# Shaping a minibinder against Cas2

The target is Cas2, a bacterial CRISPR-associated endoribonuclease: MLFVSYDIKDDKTRTRFSKYLSKYGYRVQYSIFCVKNSDRILNLIKAEIENKFKKQFRESDSVMIYKVDKNSIINYGYPIHENDDIIII

The starting binder is a helical protein of 92 residues: SRELREFARRVRALYRAVVREVPLSRKQRKKLRKGFAQVINFIGRMMGSGEDIEDVLDFIRLFAAHILSRLAKSLNRRDRRRVRRLYRRYLQ

Folding the sequences together gives this model.
């Protein structure tokens, strides 16, 4: 699974960024998206950050992109990811 | 691709089955419709993309499960079980 987490202070920049990520995935937590794990999509996201969003960042803003094995996710409370047995209710 | 079009039909059928079989408020139905529209739009972006089809189908299952999971937060236990059974029937 591919996760994108961000800490972006400007409300307008943060909203535009989350809208962009919604093209390739869905929000799992307030500032964390799960996106389709492919090199093509990863490269599209990296290019959009480098060519557009990075220019709008403040000094303390950050974006992290990381791969996670879905079977290594430990979740407490309302689930953010499940295997075949679980649609969480 | 033909596989993605067939899977899109199953996703739409799942949406219709939830609306038909689960009592939903007007607000819940609107959120469900918007969520499933996002899933269908994602499928459209994957058509002709060269992505591995099984990986795309697996992600669509996760995406639809997420939409239904958010709906299920506002459902009683019986209706959550109904949503789970419908999901498995249509998407595995």
């Amino acid at each position: 699974m591919l996760f994108v987490s961000y800490d972006i202070k400007d409300d307008k920049t943060r909203t535009r960024f989350s809208k962009y990520l919604s093209k390739y995935g869905y929000r799992v937590q307030y500032s964390i998206f799960c996106v389709k794990n492919s090199d093509r999509i990863l490269n599209l996201i990296k290019a959009e950050i480098e060519n557009k969003f990075k220019k709008q960042f403040r000094e303390s803003d950050s974006v992290m992109i990381y791969k996670v094995d879905k079977n290594s996710i430990i979740n407490y409370g309302y689930p953010i990811h499940e295997n075949d047995d679980i649609i969480i209710i | 691709s033909r596989e993605l079009r067939e899977f899109a039909r199953r996703v739409r059928a799942l949406y219709r089955a939830v609306v038909r079989e689960v009592p939903l408020s007007r607000k819940q139905r609107k959120k469900l419709r918007k969520g499933f529209a996002q899933v269908i739009n994602f499928i459209g972006r994957m058509m002709g993309s060269g992505e591995d089809i099984e990986d795309v189908l697996d992600f669509i299952r996760l995406f639809a499960a997420h939409i239904l999971s958010r709906l299920a937060k506002s459902l009683n236990r019986r209706d959550r079980r109904r949503v789970r059974r419908l999901y498995r029937r249509y998407l595995q």

The site on Cas2 includes strand residues G25, Y26, C34 and V35, flanked by helical K23, Y24 and R40, loop residues K36 and S38, and the stretch from Y78 to the chain's end. The binder lays its third helix across the strands, with further contacts from its second and fourth.

All structures and outcomes here are computed, and none has been measured in the lab. Each variant is made from the best design so far and compared with it.

## The strand surface and its rim

What does F63->W do, replacing a third-helix phenylalanine that rests against Cas2 Y26?

Prediction: Predicted affinity falls sharply, and the edit is dropped. The variant has no reliable placement on the target, so its contacts cannot explain the loss.

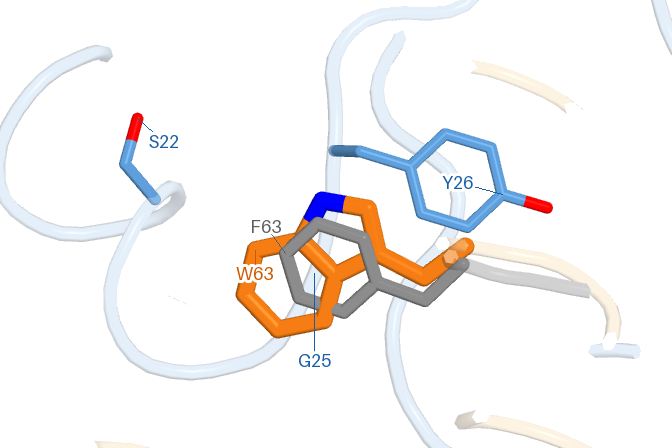
F63->W overlaid on the earlier pose near Cas2 S22, G25 and Y26, with the old side chain gray, the new one orange and target residues blue. Only one of the repeated predictions is pictured each time, with dashes for its possible hydrogen bonds; only those that persist from model to model count as bonds in the text.

What about F59->H, at a ring that lies across Cas2 G25, Y26, C34, V35 and K36?

Prediction: This variant is predicted to bind far worse, with no dependable pose. The smaller, more polar histidine is probably a poor match for a patch that offers largely nonpolar packing.

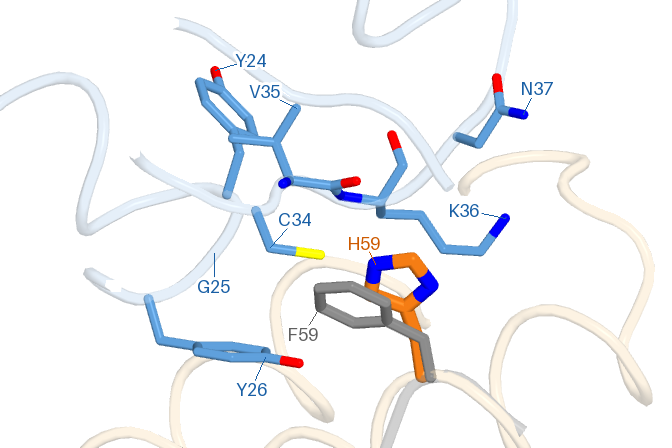
F59->H on the earlier pose, beside Cas2 Y26, C34, V35 and K36.

How do S49->D and L62->E fare together? Binder S49, in a loop, only grazes Cas2 R40, while L62 brushes Cas2 Y26 and E82.

Prediction: Predicted affinity is much lower, and the binding mode is uncertain. Glutamate near the target's acidic E82 could be repelled, though neither edit is isolated.

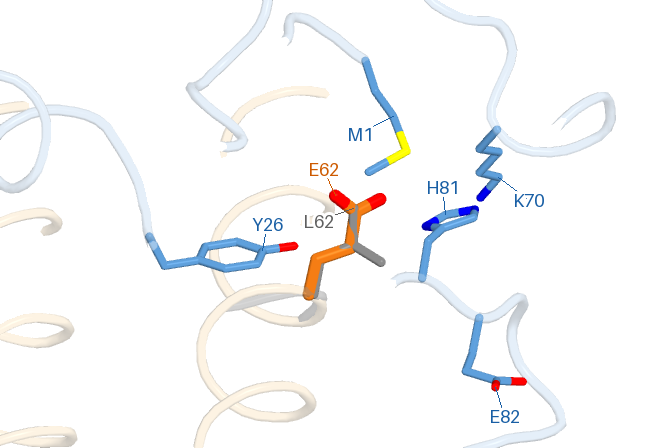
L62->E on the earlier pose, near Cas2 M1, Y26 and E82.

What follows from M46->D with S49->Q? The second-helix methionine makes no consistent target contact, and the serine sits at the fringe of Cas2 R40.

Prediction: The pair is predicted to bind more weakly, so the starting design stays. Without a trustworthy pose, the cause remains open.

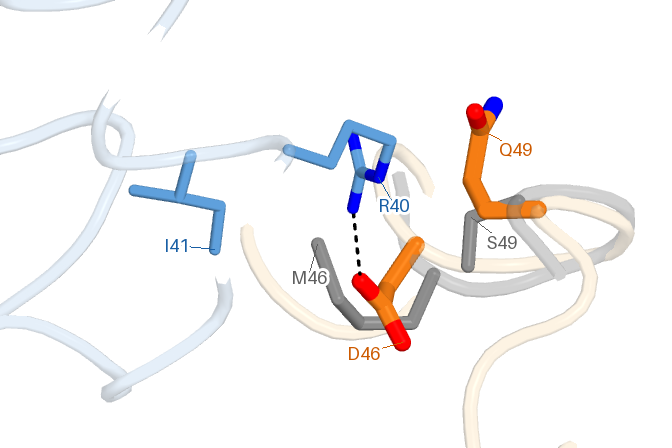
M46->D and S49->Q near Cas2 R40 and I41.

## The flanks, near Y78 and Y24

Does A72->Y matter, enlarging a third-helix alanine that scarcely reaches Cas2 Y78?

Prediction: Predicted affinity is about the same, and alanine stays. The tyrosine meets Cas2 I87, as does binder R84, while binder R70 engages Cas2 Y78. Extra contacts need not bring a net benefit.

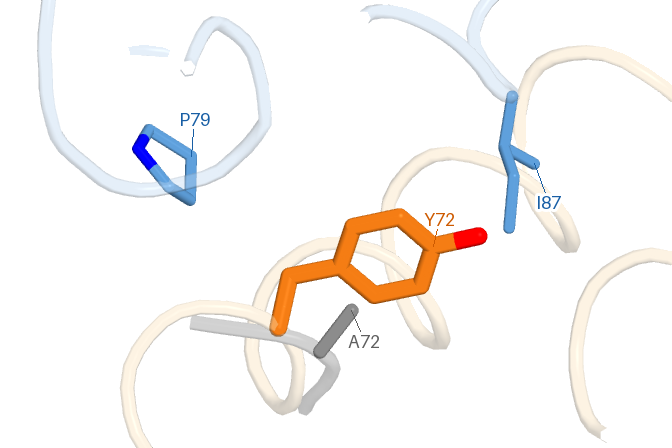
A72->Y near Cas2 P79 and I87, with the old binder overlaid on the new pose.

What happens with R45->L plus L62->M? The second-helix arginine lies against Cas2 K23 and hydrogen-bonds to its backbone, while the leucine lightly touches Cas2 Y26 and E82.

Prediction: Predicted affinity rises, and both edits carry forward. L45 packs against Cas2 Y24, and M62 brushes Cas2 M1, Y26, H81 and E82. Binder F63 gains contact with Cas2 G25, although binder E51 loses its salt bridges to Cas2 K36 and R40. Removing a positive charge from a basic neighborhood may help, as may methionine's flexibility, but the credit cannot be divided.

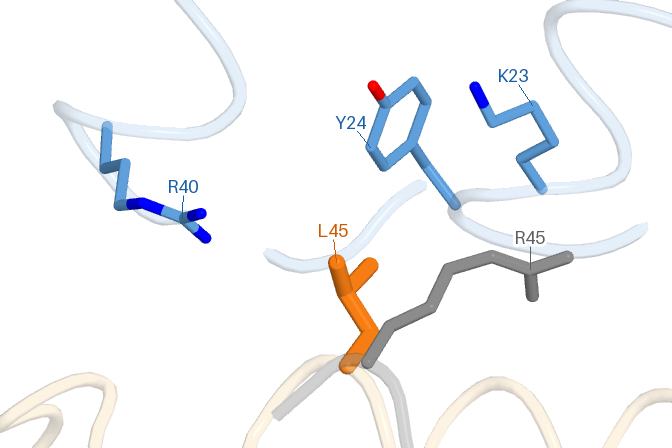
R45->L beside Cas2 K23, Y24 and R40.

And L45->D, which puts an acid where leucine meets Cas2 Y24?

Prediction: Little changes in predicted affinity, so leucine remains. D45 forms a salt bridge with Cas2 R40, which plausibly makes up for the lost packing.

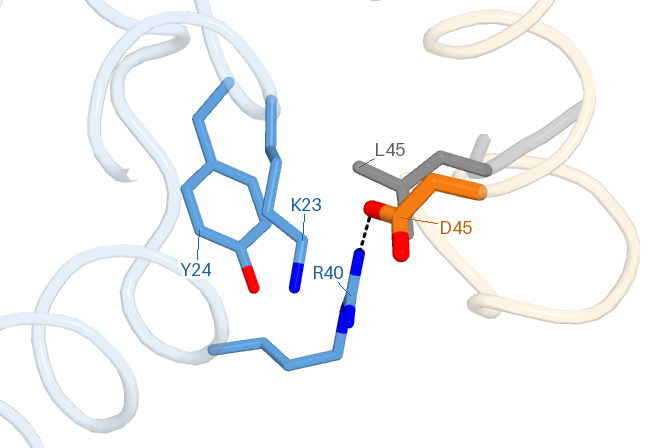
L45->D beside Cas2 K23, Y24 and R40.

## Around Y24, Y26 and K36

What comes of D55->E with M62->E? In the third helix, the aspartate just reaches Cas2 K36, and the methionine skims Cas2 M1, Y26, H81 and E82.

Prediction: The variant is predicted to bind far more weakly and cannot be placed reliably. Both variants with E62 fare badly, consistent with repulsion from Cas2 E82, though each carries another edit.

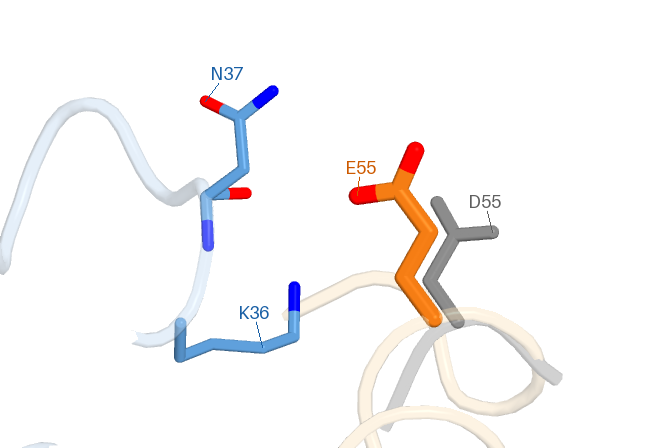
D55->E on the earlier pose, near Cas2 K36 and N37.

How does F63->M fare, swapping the ring on Cas2 G25 and Y26 for a flexible chain?

Prediction: Predicted affinity holds roughly level, and the edit is not kept. Methionine covers the same target residues, and binder L68 picks up Cas2 I87. A nonpolar chain seems able to match phenylalanine here.

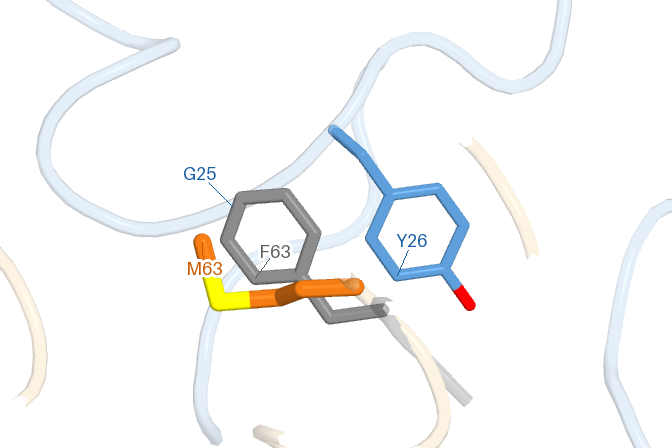
F63->M against Cas2 G25 and Y26.

What does F63->W do in the binder carrying L45 and M62, where phenylalanine contacts Cas2 G25 and Y26?

Prediction: It is predicted to bind far more tightly and becomes the best design so far. The pose shifts, and W63 spans Cas2 Y24, G25 and Y26. Binder M62 settles against Cas2 M1, while binder R80 leaves Cas2 I89.

Glycine has no side chain, so the target's G25 may leave room for a broad, flat ring. The same edit is strongly unfavorable in the starting design, which suggests that its value depends on binder L45, M62 or both.

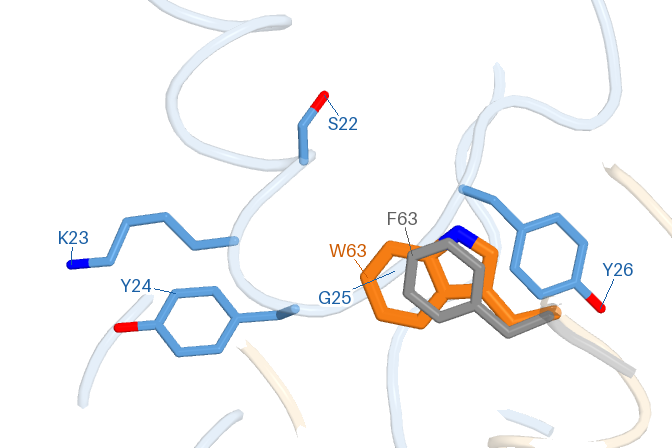
F63->W beside Cas2 S22 through Y26.

What about F42->D with K73->R? The second-helix phenylalanine packs against Cas2 Y24 and K36, and the third-helix lysine against Cas2 Y78.

Prediction: Predicted affinity falls steeply, leaving no credible pose. Losing the ring is the more drastic chemical change, but this pair alone cannot assign blame.

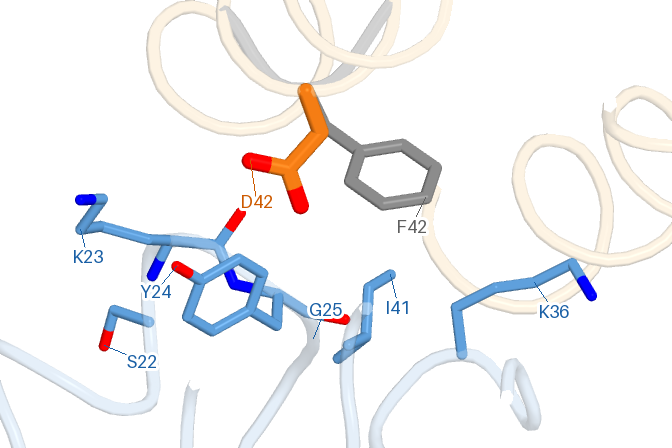
F42->D on the earlier pose, near Cas2 Y24, K36 and I41.

What is the effect of W63->Y, changing the aromatic that covers Cas2 Y24, G25 and Y26?

Prediction: The tyrosine variant is predicted to bind much worse. It hydrogen-bonds to the backbone of Cas2 S22 and G25 and still packs against G25 and Y26, while binder A72 gains Cas2 I89. Its ring misses the target's Y24, however, so broad coverage may matter more than added hydrogen bonds.

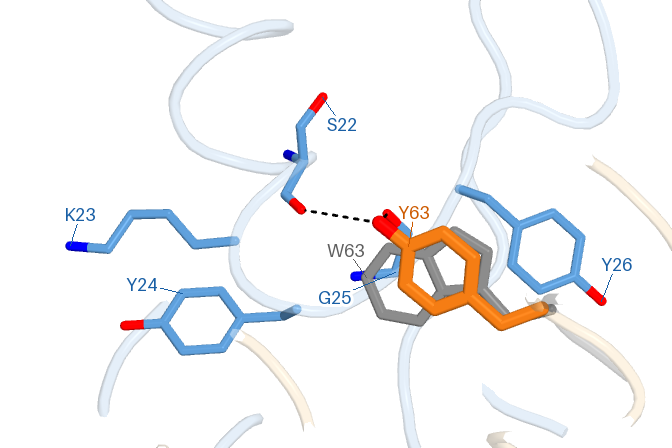
W63->Y beside Cas2 S22 through Y26.

Does E51->D make a difference, shortening the loop residue that hydrogen-bonds to Cas2 S38?

Prediction: Predicted affinity is essentially unchanged, and glutamate stays. Aspartate keeps the bond, so either length appears to serve. Backbone-mediated hydrogen bonds also appear from binder L45 to Cas2 R40 and from binder S69 to Cas2 I87.

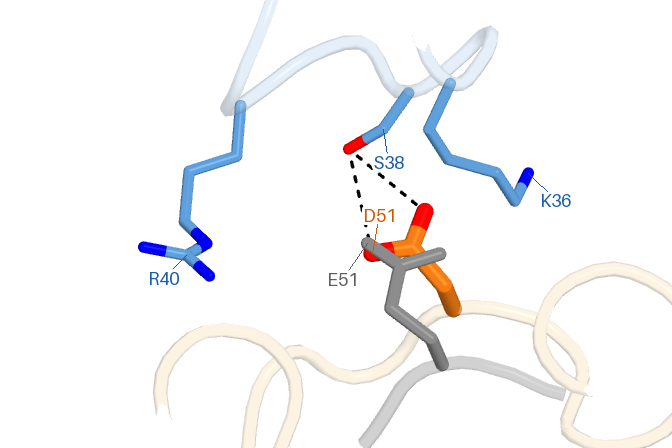
E51->D near Cas2 K36, S38 and R40.

What does F42->D do alone, taking the ring away from Cas2 Y24 and K36?

Prediction: Predicted affinity is far lower, with no convincing placement. This edit is damaging even without K73->R, probably because a short, charged group cannot replace packing against a tyrosine ring and a lysine's carbon chain.

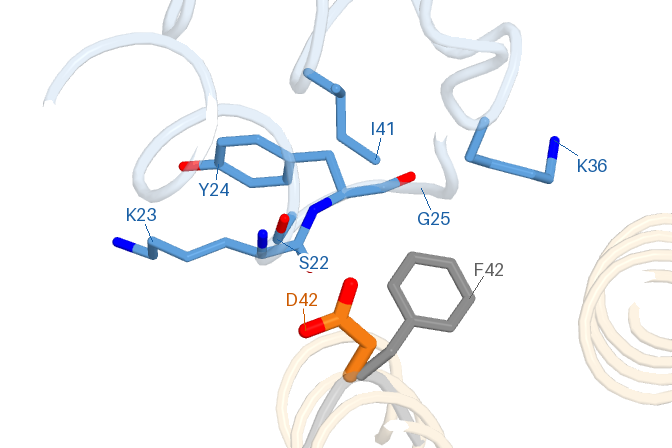
F42->D alone on the earlier pose, near Cas2 Y24, K36 and I41.

## Between the target's tail and the S38 loop

How about R80->F, where the binder's fourth helix leans on Cas2 I87?

Prediction: The variant is predicted to bind about as well and is set aside. Phenylalanine contacts Cas2 H81 instead, apparently an even trade.

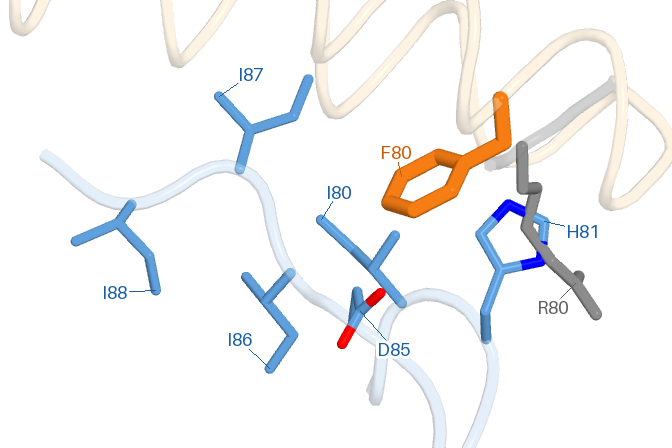
R80->F near Cas2 H81, I86 and I87.

What happens when E51->D accompanies W63->Q? The glutamate bonds to Cas2 S38, and the tryptophan covers Cas2 Y24, G25 and Y26.

Prediction: Predicted affinity falls a long way. D51 holds Cas2 S38, but Q63 only skims its patch. Binder L45 gains contacts, while binder M62, H66 and K73 lose their links to Cas2 M1, R27 and Y78, respectively. Since E51->D alone is neutral, losing the large ring is the likely cause.

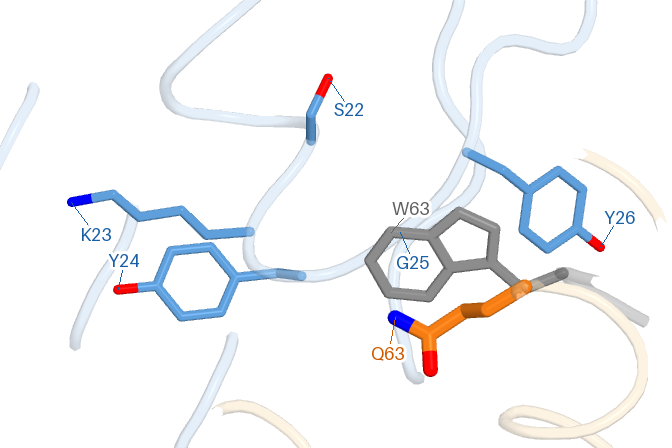
W63->Q beside Cas2 S22 through Y26.

What does A72->I bring, at an alanine that now rests on Cas2 I87?

Prediction: Predicted affinity barely moves, and alanine is retained. Isoleucine contacts Cas2 I86 instead. With tyrosine also neutral earlier, this position seems fairly indifferent to size.

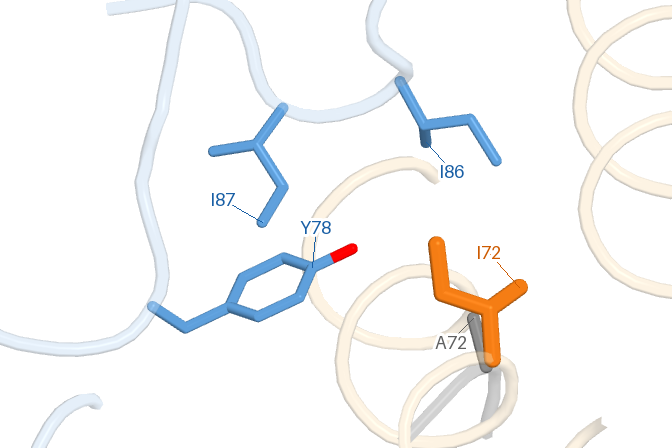
A72->I near Cas2 Y78, I86 and I87.

How do F59->W and H66->V fare? The phenylalanine spans Cas2 G25, Y26 and C34 through K36. The histidine, also in the third helix, touches Cas2 Y26 and hydrogen-bonds to the target backbone at R27.

Prediction: Together they are predicted to bind worse. In a shifted pose, W59 lacks the contact with Cas2 G25, and V66 meets Cas2 Y26 and H81 without the hydrogen bond. Binder K73 leaves Cas2 Y78, though contacts form with Cas2 R40, I41 and P79. Either the bulkier ring or the missing bond could be responsible.

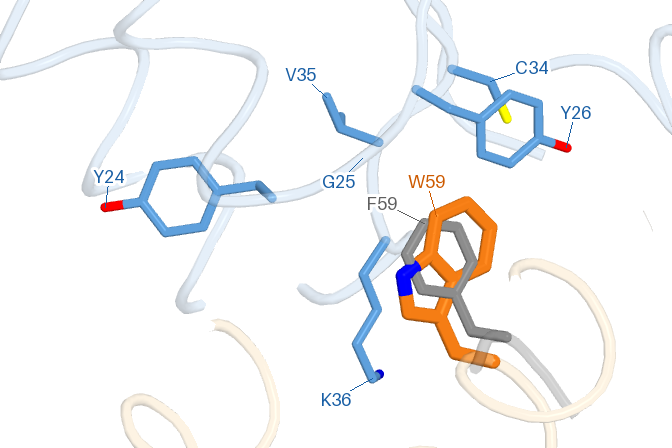
F59->W beside Cas2 G25, Y26, C34, V35 and K36.

What results from L45->M with E51->L, where leucine rests on Cas2 Y24 and glutamate bonds to Cas2 S38?

Prediction: Predicted affinity is much lower, and neither edit is kept. M45 contacts Cas2 K23 and Y24, and binder D55 gains a salt bridge to Cas2 K36. L51 touches Cas2 S38, but its side chain cannot hydrogen-bond. Losing an acid beside this polar, basic loop is a plausible cause, although the edits are not separated.

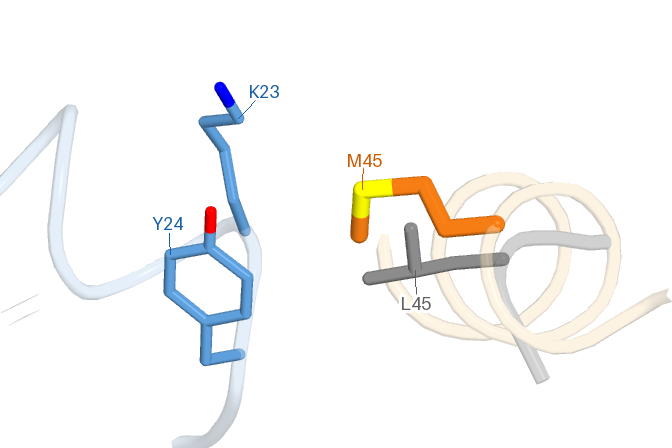
L45->M beside Cas2 K23 and Y24.

## What the Cas2 surface wants

The best design overall carries R45->L, L62->M and F63->W, and is predicted to bind far better than the start: SRELREFARRVRALYRAVVREVPLSRKQRKKLRKGFAQVINFIGLMMGSGEDIEDVLDFIRMWAAHILSRLAKSLNRRDRRRVRRLYRRYLQ

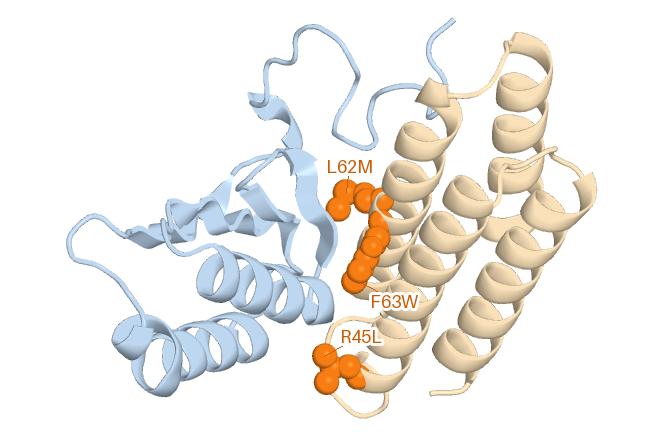
The final complex, with Cas2 pale blue, the binder pale orange and side chains that differ from the start as orange spheres.

The predictions favor an aromatic core at binder positions 42, 59 and 63: phenylalanine against Cas2 Y24 and K36, phenylalanine across the strands, and tryptophan over Cas2 Y24 through Y26. Tryptophan's advantage appears only in the design carrying L45 and M62, so the three are best kept together.

Around that core, the favored binder has an acid of either length at 51 to bond with Cas2 S38, and it retains H66, whose role is never isolated. Position 45 accepts leucine or aspartate in the design with F63, while 72 and 80 tolerate the substitutions tried without benefit.

The predictions argue against aspartate at 42, histidine at 59, and tyrosine or glutamine in place of W63. More tentatively, because the evidence comes from paired edits, they also disfavor glutamate at 62 and leucine at 51.